Q: What surface of the target does the binder cover?

A: The target is a bacterial exonuclease domain-containing protein. The binder, a nanobody, covers a short helix, the loop after it and neighboring strands bearing acidic and hydrophobic side chains. All structures and binding effects here are computed, not measured.

Q: Here is the target: MRQIVLDTETTGLEADQGHRIIEIGCLELKDRRQTGHNFWHYLNPDREIDAGAIAVHGLTNEFLADKPRFSMLAKELWDYLAGA

And the starting nanobody: QVQLQESGGGLVQAGGSLRLSCAASGSISGIRRMGWYRQAPGKQRELVAAILSGGSTYYANSVKGRFTISRDNAANTVYLQMNSLKPEDTAVYYCNVLVRKTIPLKARYWGQGTQVTVSS

In silico complex, binder last:
């Protein structure tokens, strides 16, 4: 049985504030064992990250400035989740 | 695995000072952030201060100007200098470390907590 454990970070937690994903981590399991076939990317959110969020997760706009935007990875993520 | 050892808590009179220490050991490569949380009886645990791997600091408004977070990178130790202590600072203080490992999941580690009691 294939399972994906997903973990993300965002620019903040408040609803309706246009927060975006800045890190996506996917760990693949098959029969409850890690396969090593993972999906892990940082993302440039093209917006300011809330100071309170930075204090929790340690990711800054400076660090993310040269990372791909979500649109550049969307197909790859879809393929990964579908088992491609 | 990361092990955290806190020390430096105790009883102090209002206006006094304490310095908390938290030494990290084990699989400590990739520490992204170190910080201190506190929890008073009947209250939610709150972030007090954090220091990022690049040296940037964050403080809760209730402690700004009184508390200073610092780290010794060689010793993998974070400190919280607490000055001008008030009775409302009475809480169990917890060290917390966020490590970015080689797998795509975050690992957060907590110390056992150290009691700080500020008498009026």
């Amino acid at each position: 049985m294939r399972q994906i454990v997903l973990d993300t970070e965002t620019t903040g937690l408040e609803a309706d504030q246009g927060h975006r994903i800045i890190e996506i981590g996917c760990l693949e399991l098959k029969d409850r064992r890690q396969t090593g076939h993972n999906f892990w990317h940082y993302l440039n959110p093209d917006r300011e990250i809330d100071a309170g969020a930075i204090a929790v997760h340690g990711l800054t706009n400076e660090f993310l400035a040269d990372k791909p935007r979500f649109s550049m990875l969307a197909k790859e993520l879809w393929d990964y989740l579908a088992g491609a | 695995q990361v092990q955290l050892q806190e020390s430096g808590g105790g009883l102090v009179q209002a206006g006094g000072s304490l310095r908390l220490s938290c030494a990290a050991s084990g699989s400590i490569s990739g520490i992204r952030r170190m910080g201190w949380y506190r929890q008073a009886p009947g209250k939610q645990r709150e972030l007090v201060a954090a220091i990022l791997s690049g040296g940037s600091t964050y403080y809760a408004n209730s402690v700004k100007g009184r508390f200073t977070i610092s780290r010794d990178n060689a010793a993998n130790t974070v400190y919280l200098q607490m000055n001008s202590l008030k009775p409302e600072d009475t809480a169990v203080y917890y060290c917390n470390v966020l490590v970015r490992k080689t797998i795509p999941l975050k690992a957060r580690y907590w110390g056992q907590g150290t009691q700080v009691t500020v008498s009026s």

Numbering is sequential along each chain, not by an antibody scheme, and all mutations are in the nanobody. What about R33→G with P104→A?

A: R33, in CDR1, hydrogen-bonds to the backbone of target V56; P104, in CDR3, rests on target G25, C26, L27, N38 and W40. The mutant is predicted to weaken binding. No reliable pose emerges, perhaps because both contacts are trimmed at once.

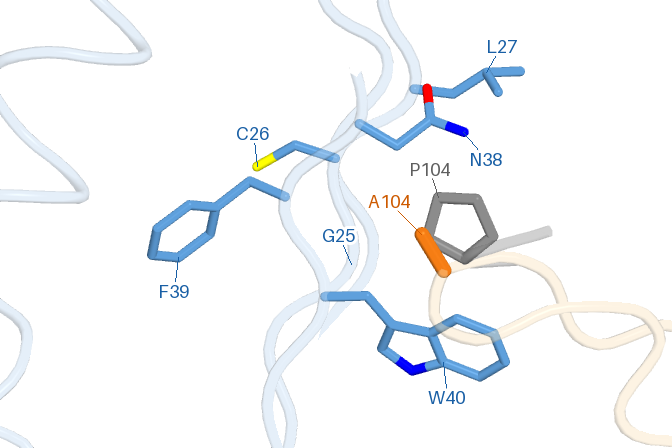
P104→A overlaid on the parent's pose near target L27 and W40, with the old side chain gray, the new orange and the target blue. Each close-up shows one of several predicted models, with close polar atoms joined by dashes; the text counts only contacts that most of the models share.

Q: L52→M with K101→L?

A: L52, in CDR2, grazes target I54, G58 and T60, and K101, in CDR3, grazes target W40. The pair is predicted to be deleterious. Its placement is uncertain, and such light contacts do not explain the loss.

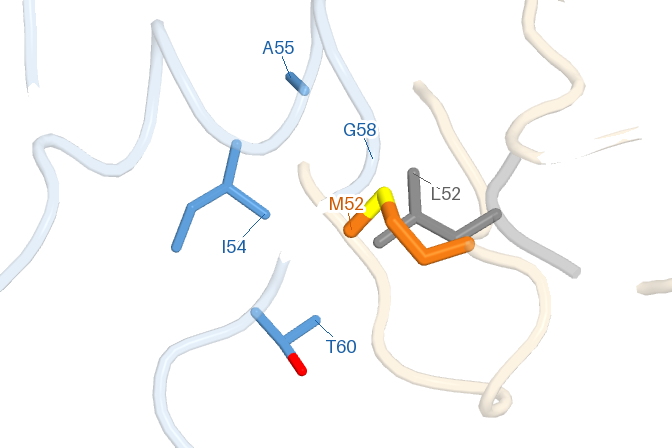
L52→M near target I54, G58 and T60.

Q: A50→W with L52→F?

A: A50, in CDR2, sits against target A55, with L52 nearby. Binding is predicted to weaken. The model settles on no pose; two aromatic rings may crowd the helix.

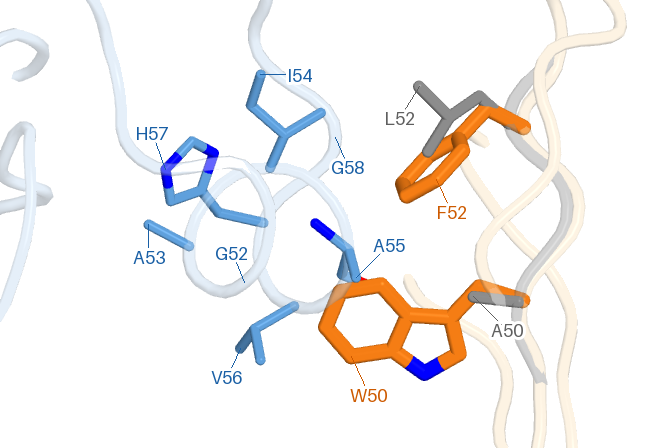
A50→W and L52→F overlaid on the parent's pose beside target I54 to G58.

Q: R33→V with L98→N?

A: R33 contacts target V56, and L98, in CDR3, leans on target H57. This mutant is predicted to be beneficial and becomes the parent sequence. V33 only brushes the helix, while N98 keeps the H57 contact and hydrogen-bonds to the target's V56 backbone, plausibly taking over from R33. Binder K106 gains backbone hydrogen bonds with target D7 and T8, though binder R32 loses its salt bridge to target E23.

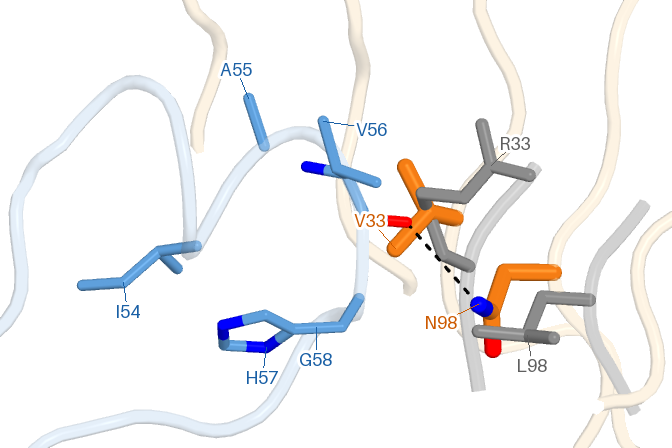
R33→V and L98→N beside target V56 and H57.

Q: P104→W with K106→Y?

A: P104 lies on the target's strands, and K106, in CDR3, forms salt bridges with target D7 and E9. The change is predicted to weaken binding. There is no dependable pose; added bulk or lost charge could be responsible.

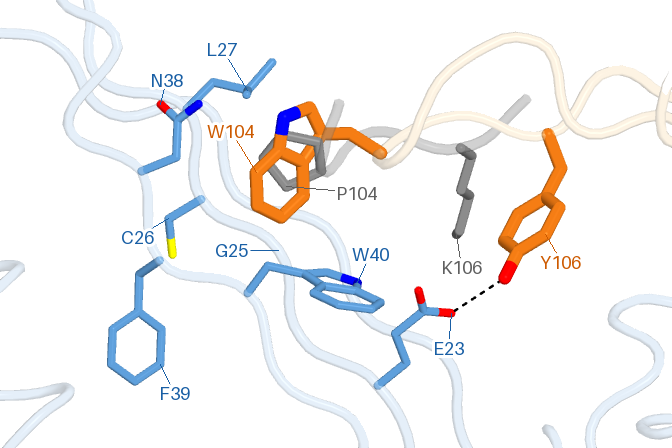
P104→W and K106→Y with target E23, L27 and W40.

Q: R32→K with K106→R?

A: R32, in CDR1, now just skims target Y42, H57 and L59, while K106 holds target D7 and E9. The swap is predicted to be strongly deleterious. No convincing pose forms despite unchanged charge, so side-chain shape may matter at one or both positions.

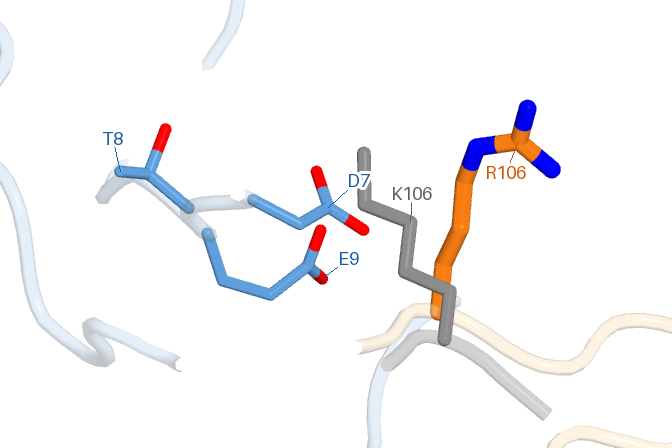
K106→R near target D7, T8 and E9.

Q: Y58→I with T102→G?

A: Y58, in CDR2, covers target A51, G52 and A55; T102, in CDR3, grazes target W40. Together they are predicted to strengthen binding, and both enter the parent sequence. The pose shifts: I58 meets target I54 and A55, G102 still grazes W40, and binder R32 regains target E23 as binder K101 loses it. A compact hydrophobe may fit the helix better, or glycine may free the loop.

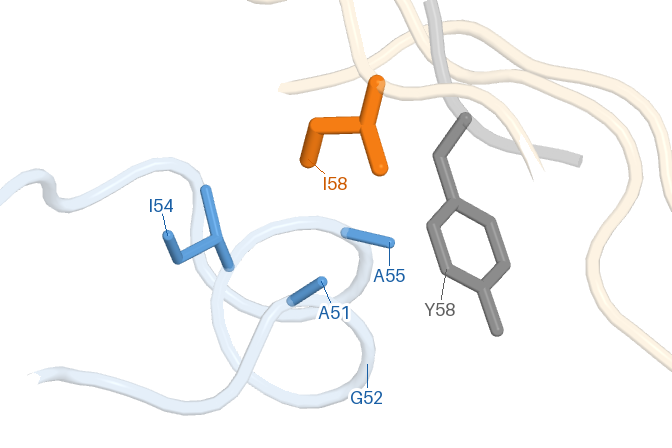
Y58→I beside target A51, I54 and A55.

Q: L52→H with R108→Y?

A: L52 now nestles against target I54 and G58, and R108, in CDR3, against target V56. Binding is predicted to weaken sharply. With no trustworthy pose, the cause is unclear, though polar histidine may suit that nonpolar spot poorly.

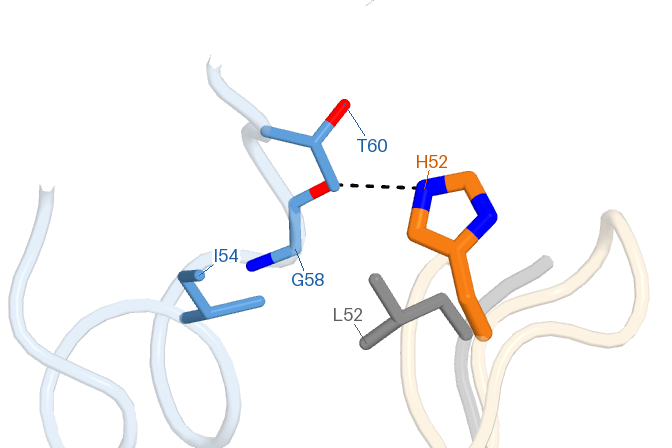
L52→H near target I54, G58 and T60.

Q: R32→Y with G102→F?

A: R32 pairs with target E23, hydrogen-bonds to target Y42 and touches target H57; G102 lies near target W40. The mutant is predicted to be deleterious. F102 reaches target L27, N38 and W40, but Y32 finds no lasting partner. The pose shifts and binder R100 loses its salt bridges to target D7 and E9, which probably outweighs the added packing.

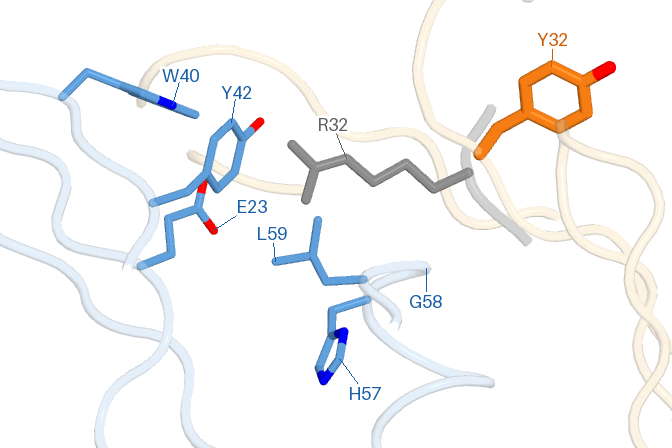
R32→Y near target E23, Y42 and H57.

Q: R32→Y with R100→L?

A: Both arginines bridge to target E23, and R100, in CDR3, also reaches target D7, E9 and W40. Their replacement is predicted to weaken binding greatly. Y32 holds nothing steadily and L100 touches target L59 instead, likely leaving the acidic cluster short of positive partners.

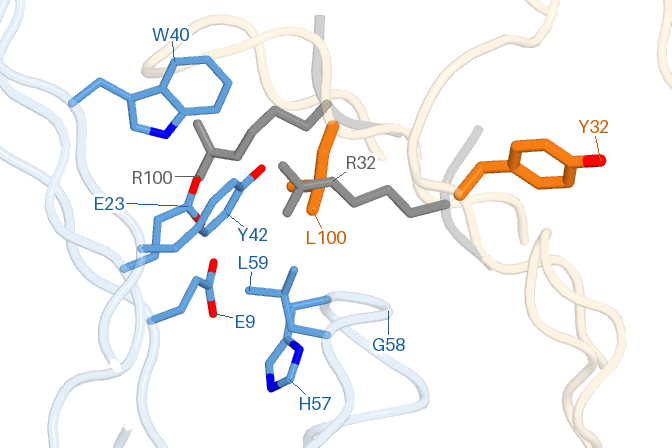
R100→L and R32→Y near target E9, E23 and L59.

Q: R32→V with R100→A?

A: These remove the same salt bridges to target D7, E9 and E23. The result is predicted to be deleterious. V32 brushes target H57 and G58, and A100 makes no persistent contact. Binder K106 trades target D7 for E23, apparently unable to cover for two arginines.

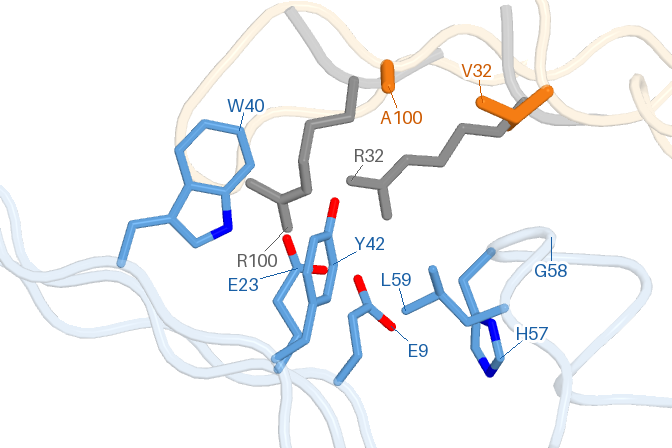
R32→V and R100→A near target E9, E23 and H57.

Q: V33→I with N98→Q?

A: V33 sits on target A55, and N98 hydrogen-bonds to the backbone of target A55 and V56. Binding is predicted to weaken severely. The complex has no settled pose; one extra carbon apiece may be too much here.

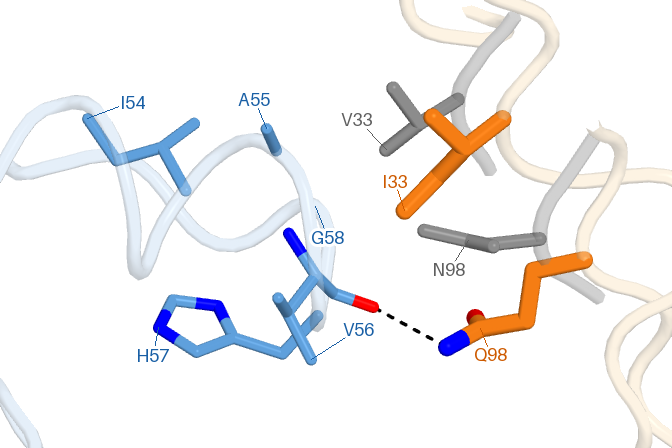
V33→I and N98→Q beside target A55 and V56.

Q: L52→Y with R100→I?

A: L52 contacts target I54 and G58, and R100 engages target D7, E9 and E23. This is predicted to be highly deleterious. No credible pose results, consistent with lost charge pairing, though tyrosine's bulk may contribute.

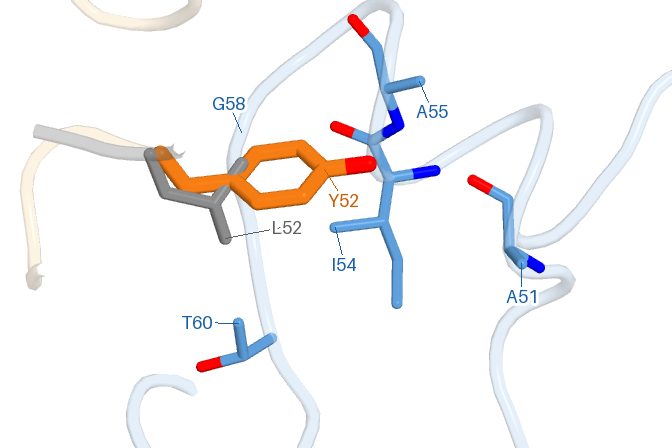
L52→Y overlaid on the parent's pose near target I54 and G58.

Q: K106→Y with R108→E?

A: K106 pairs with target D7 and E9, and R108 rests on target V56. The mutant is predicted to weaken binding substantially. Y106 lies against E9 and V56 without salt bridges, E108 has no stable contact, and binder R100 loses D7. Making the loop less positive beside acidic residues is the likely cost.

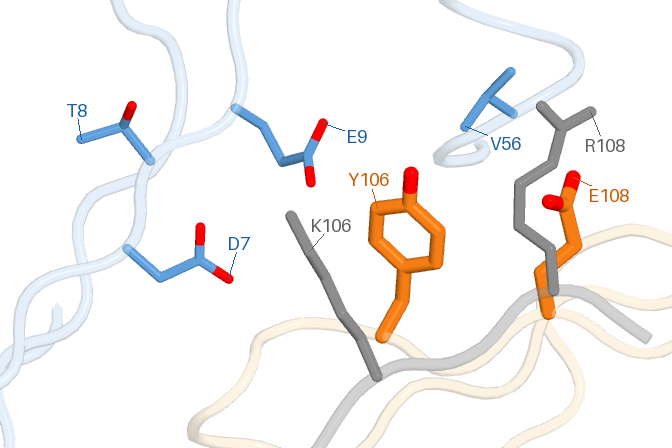
K106→Y and R108→E near target D7, E9 and V56.

Q: I103→P with P104→V?

A: I103, in CDR3, covers target G25, C26, L27 and W40, while P104 now touches only target V5. The pair is predicted to be beneficial and joins the parent sequence. P103 lies on target G25, C26, N38 and W40, and V104 spreads across target V5, D7, C26 and L27. Moving the proline back one place may seat the loop more fully on the strands.

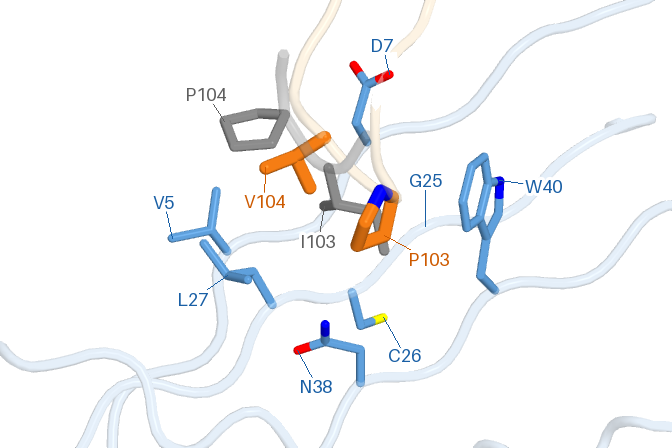
I103→P and P104→V against target V5, C26, L27 and W40.

Q: V33→A with K106→Y?

A: V33 contacts target A55, and K106 bridges target D7 and E9. The effect is predicted to be strongly deleterious. The pose is unresolved; losing lysine's charge is again a suspect, alongside reduced helix packing.

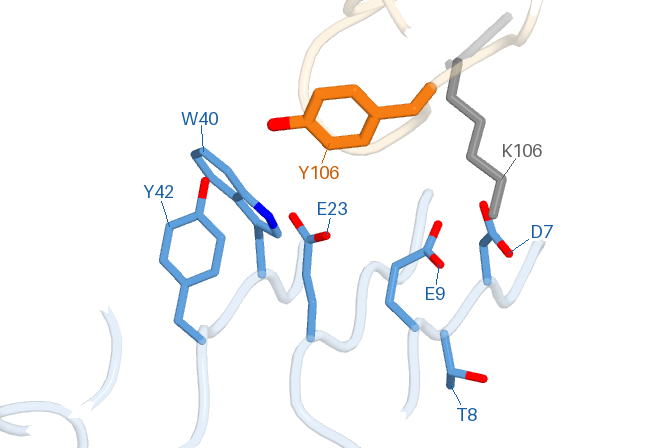
K106→Y near target D7, E9 and E23.

Q: G102→Y with R108→Q?

A: G102 skims target W40, and R108 leans on target V56. Binding is predicted to weaken. Y102 gains packing on target N38 and W40, but Q108 only brushes V56. Binder N98 loses both backbone hydrogen bonds and binder R100 loses target E9, which probably costs more than the ring adds.

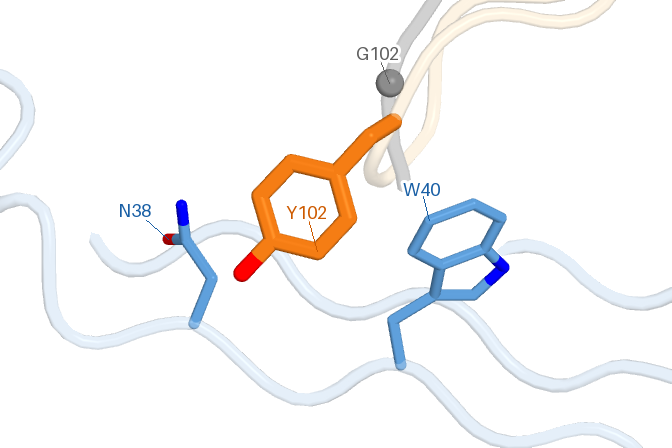
G102→Y beside target N38 and W40.

Q: R32→Y with L52→I?

A: R32 links to target E23, Y42 and the H57 backbone; L52 touches target I54 and G58. The mutant is predicted to be markedly deleterious. I52 keeps those contacts, but Y32 has no steady partner and binder R100 loses target D7 and E9. That makes losing R32 the likelier cause.

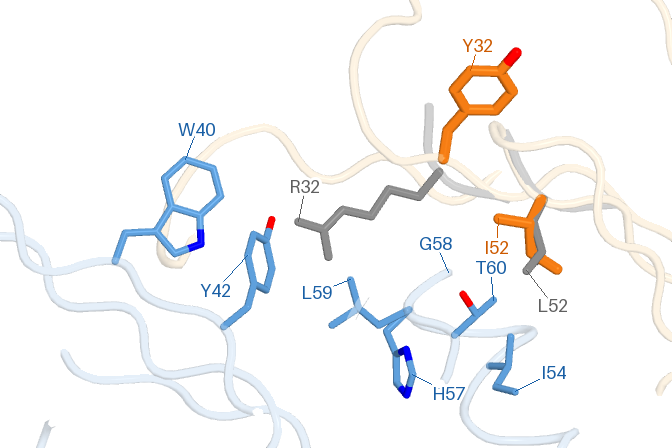
L52→I and R32→Y near target Y42, I54, H57 and G58.

Q: Which design comes out best overall?

A: The one carrying R33→V, Y58→I, L98→N, T102→G, I103→P and P104→V. It has a confidently modelled interface and is predicted to bind far better than the start.

Its sequence is: QVQLQESGGGLVQAGGSLRLSCAASGSISGIRVMGWYRQAPGKQRELVAAILSGGSTIYANSVKGRFTISRDNAANTVYLQMNSLKPEDTAVYYCNVNVRKGPVLKARYWGQGTQVTVSS

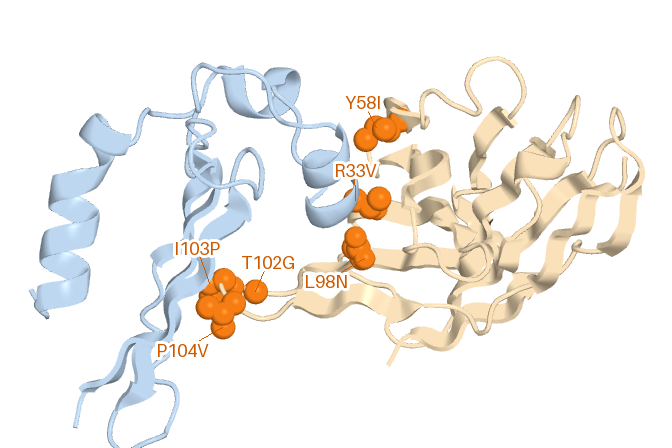
The final complex, with the target pale blue, the binder pale orange and side chains that differ from the start as orange spheres.

Q: What does this target want from a binder?

A: Mutations came in pairs, so individual roles are inferred. The predictions favor positive side chains facing the target's acidic D7, E9 and E23: binder R32, R100 and K106. Against the target's helix and the following loop, they favor compact hydrophobes at binder V33, L47, A50, L52 and I58, with N98 hydrogen-bonding to the helix backbone and R108 resting on target V56. On the strands around target V5, L27 and W40, they favor binder P103 and V104, preceded by a small G102.

They disfavor removing those positive charges or introducing aromatic rings, even where a ring adds packing. Conservative swaps also warrant caution: lengthening binder residues 33 and 98 together, or exchanging arginine and lysine at 32 and 106, is predicted to weaken binding greatly.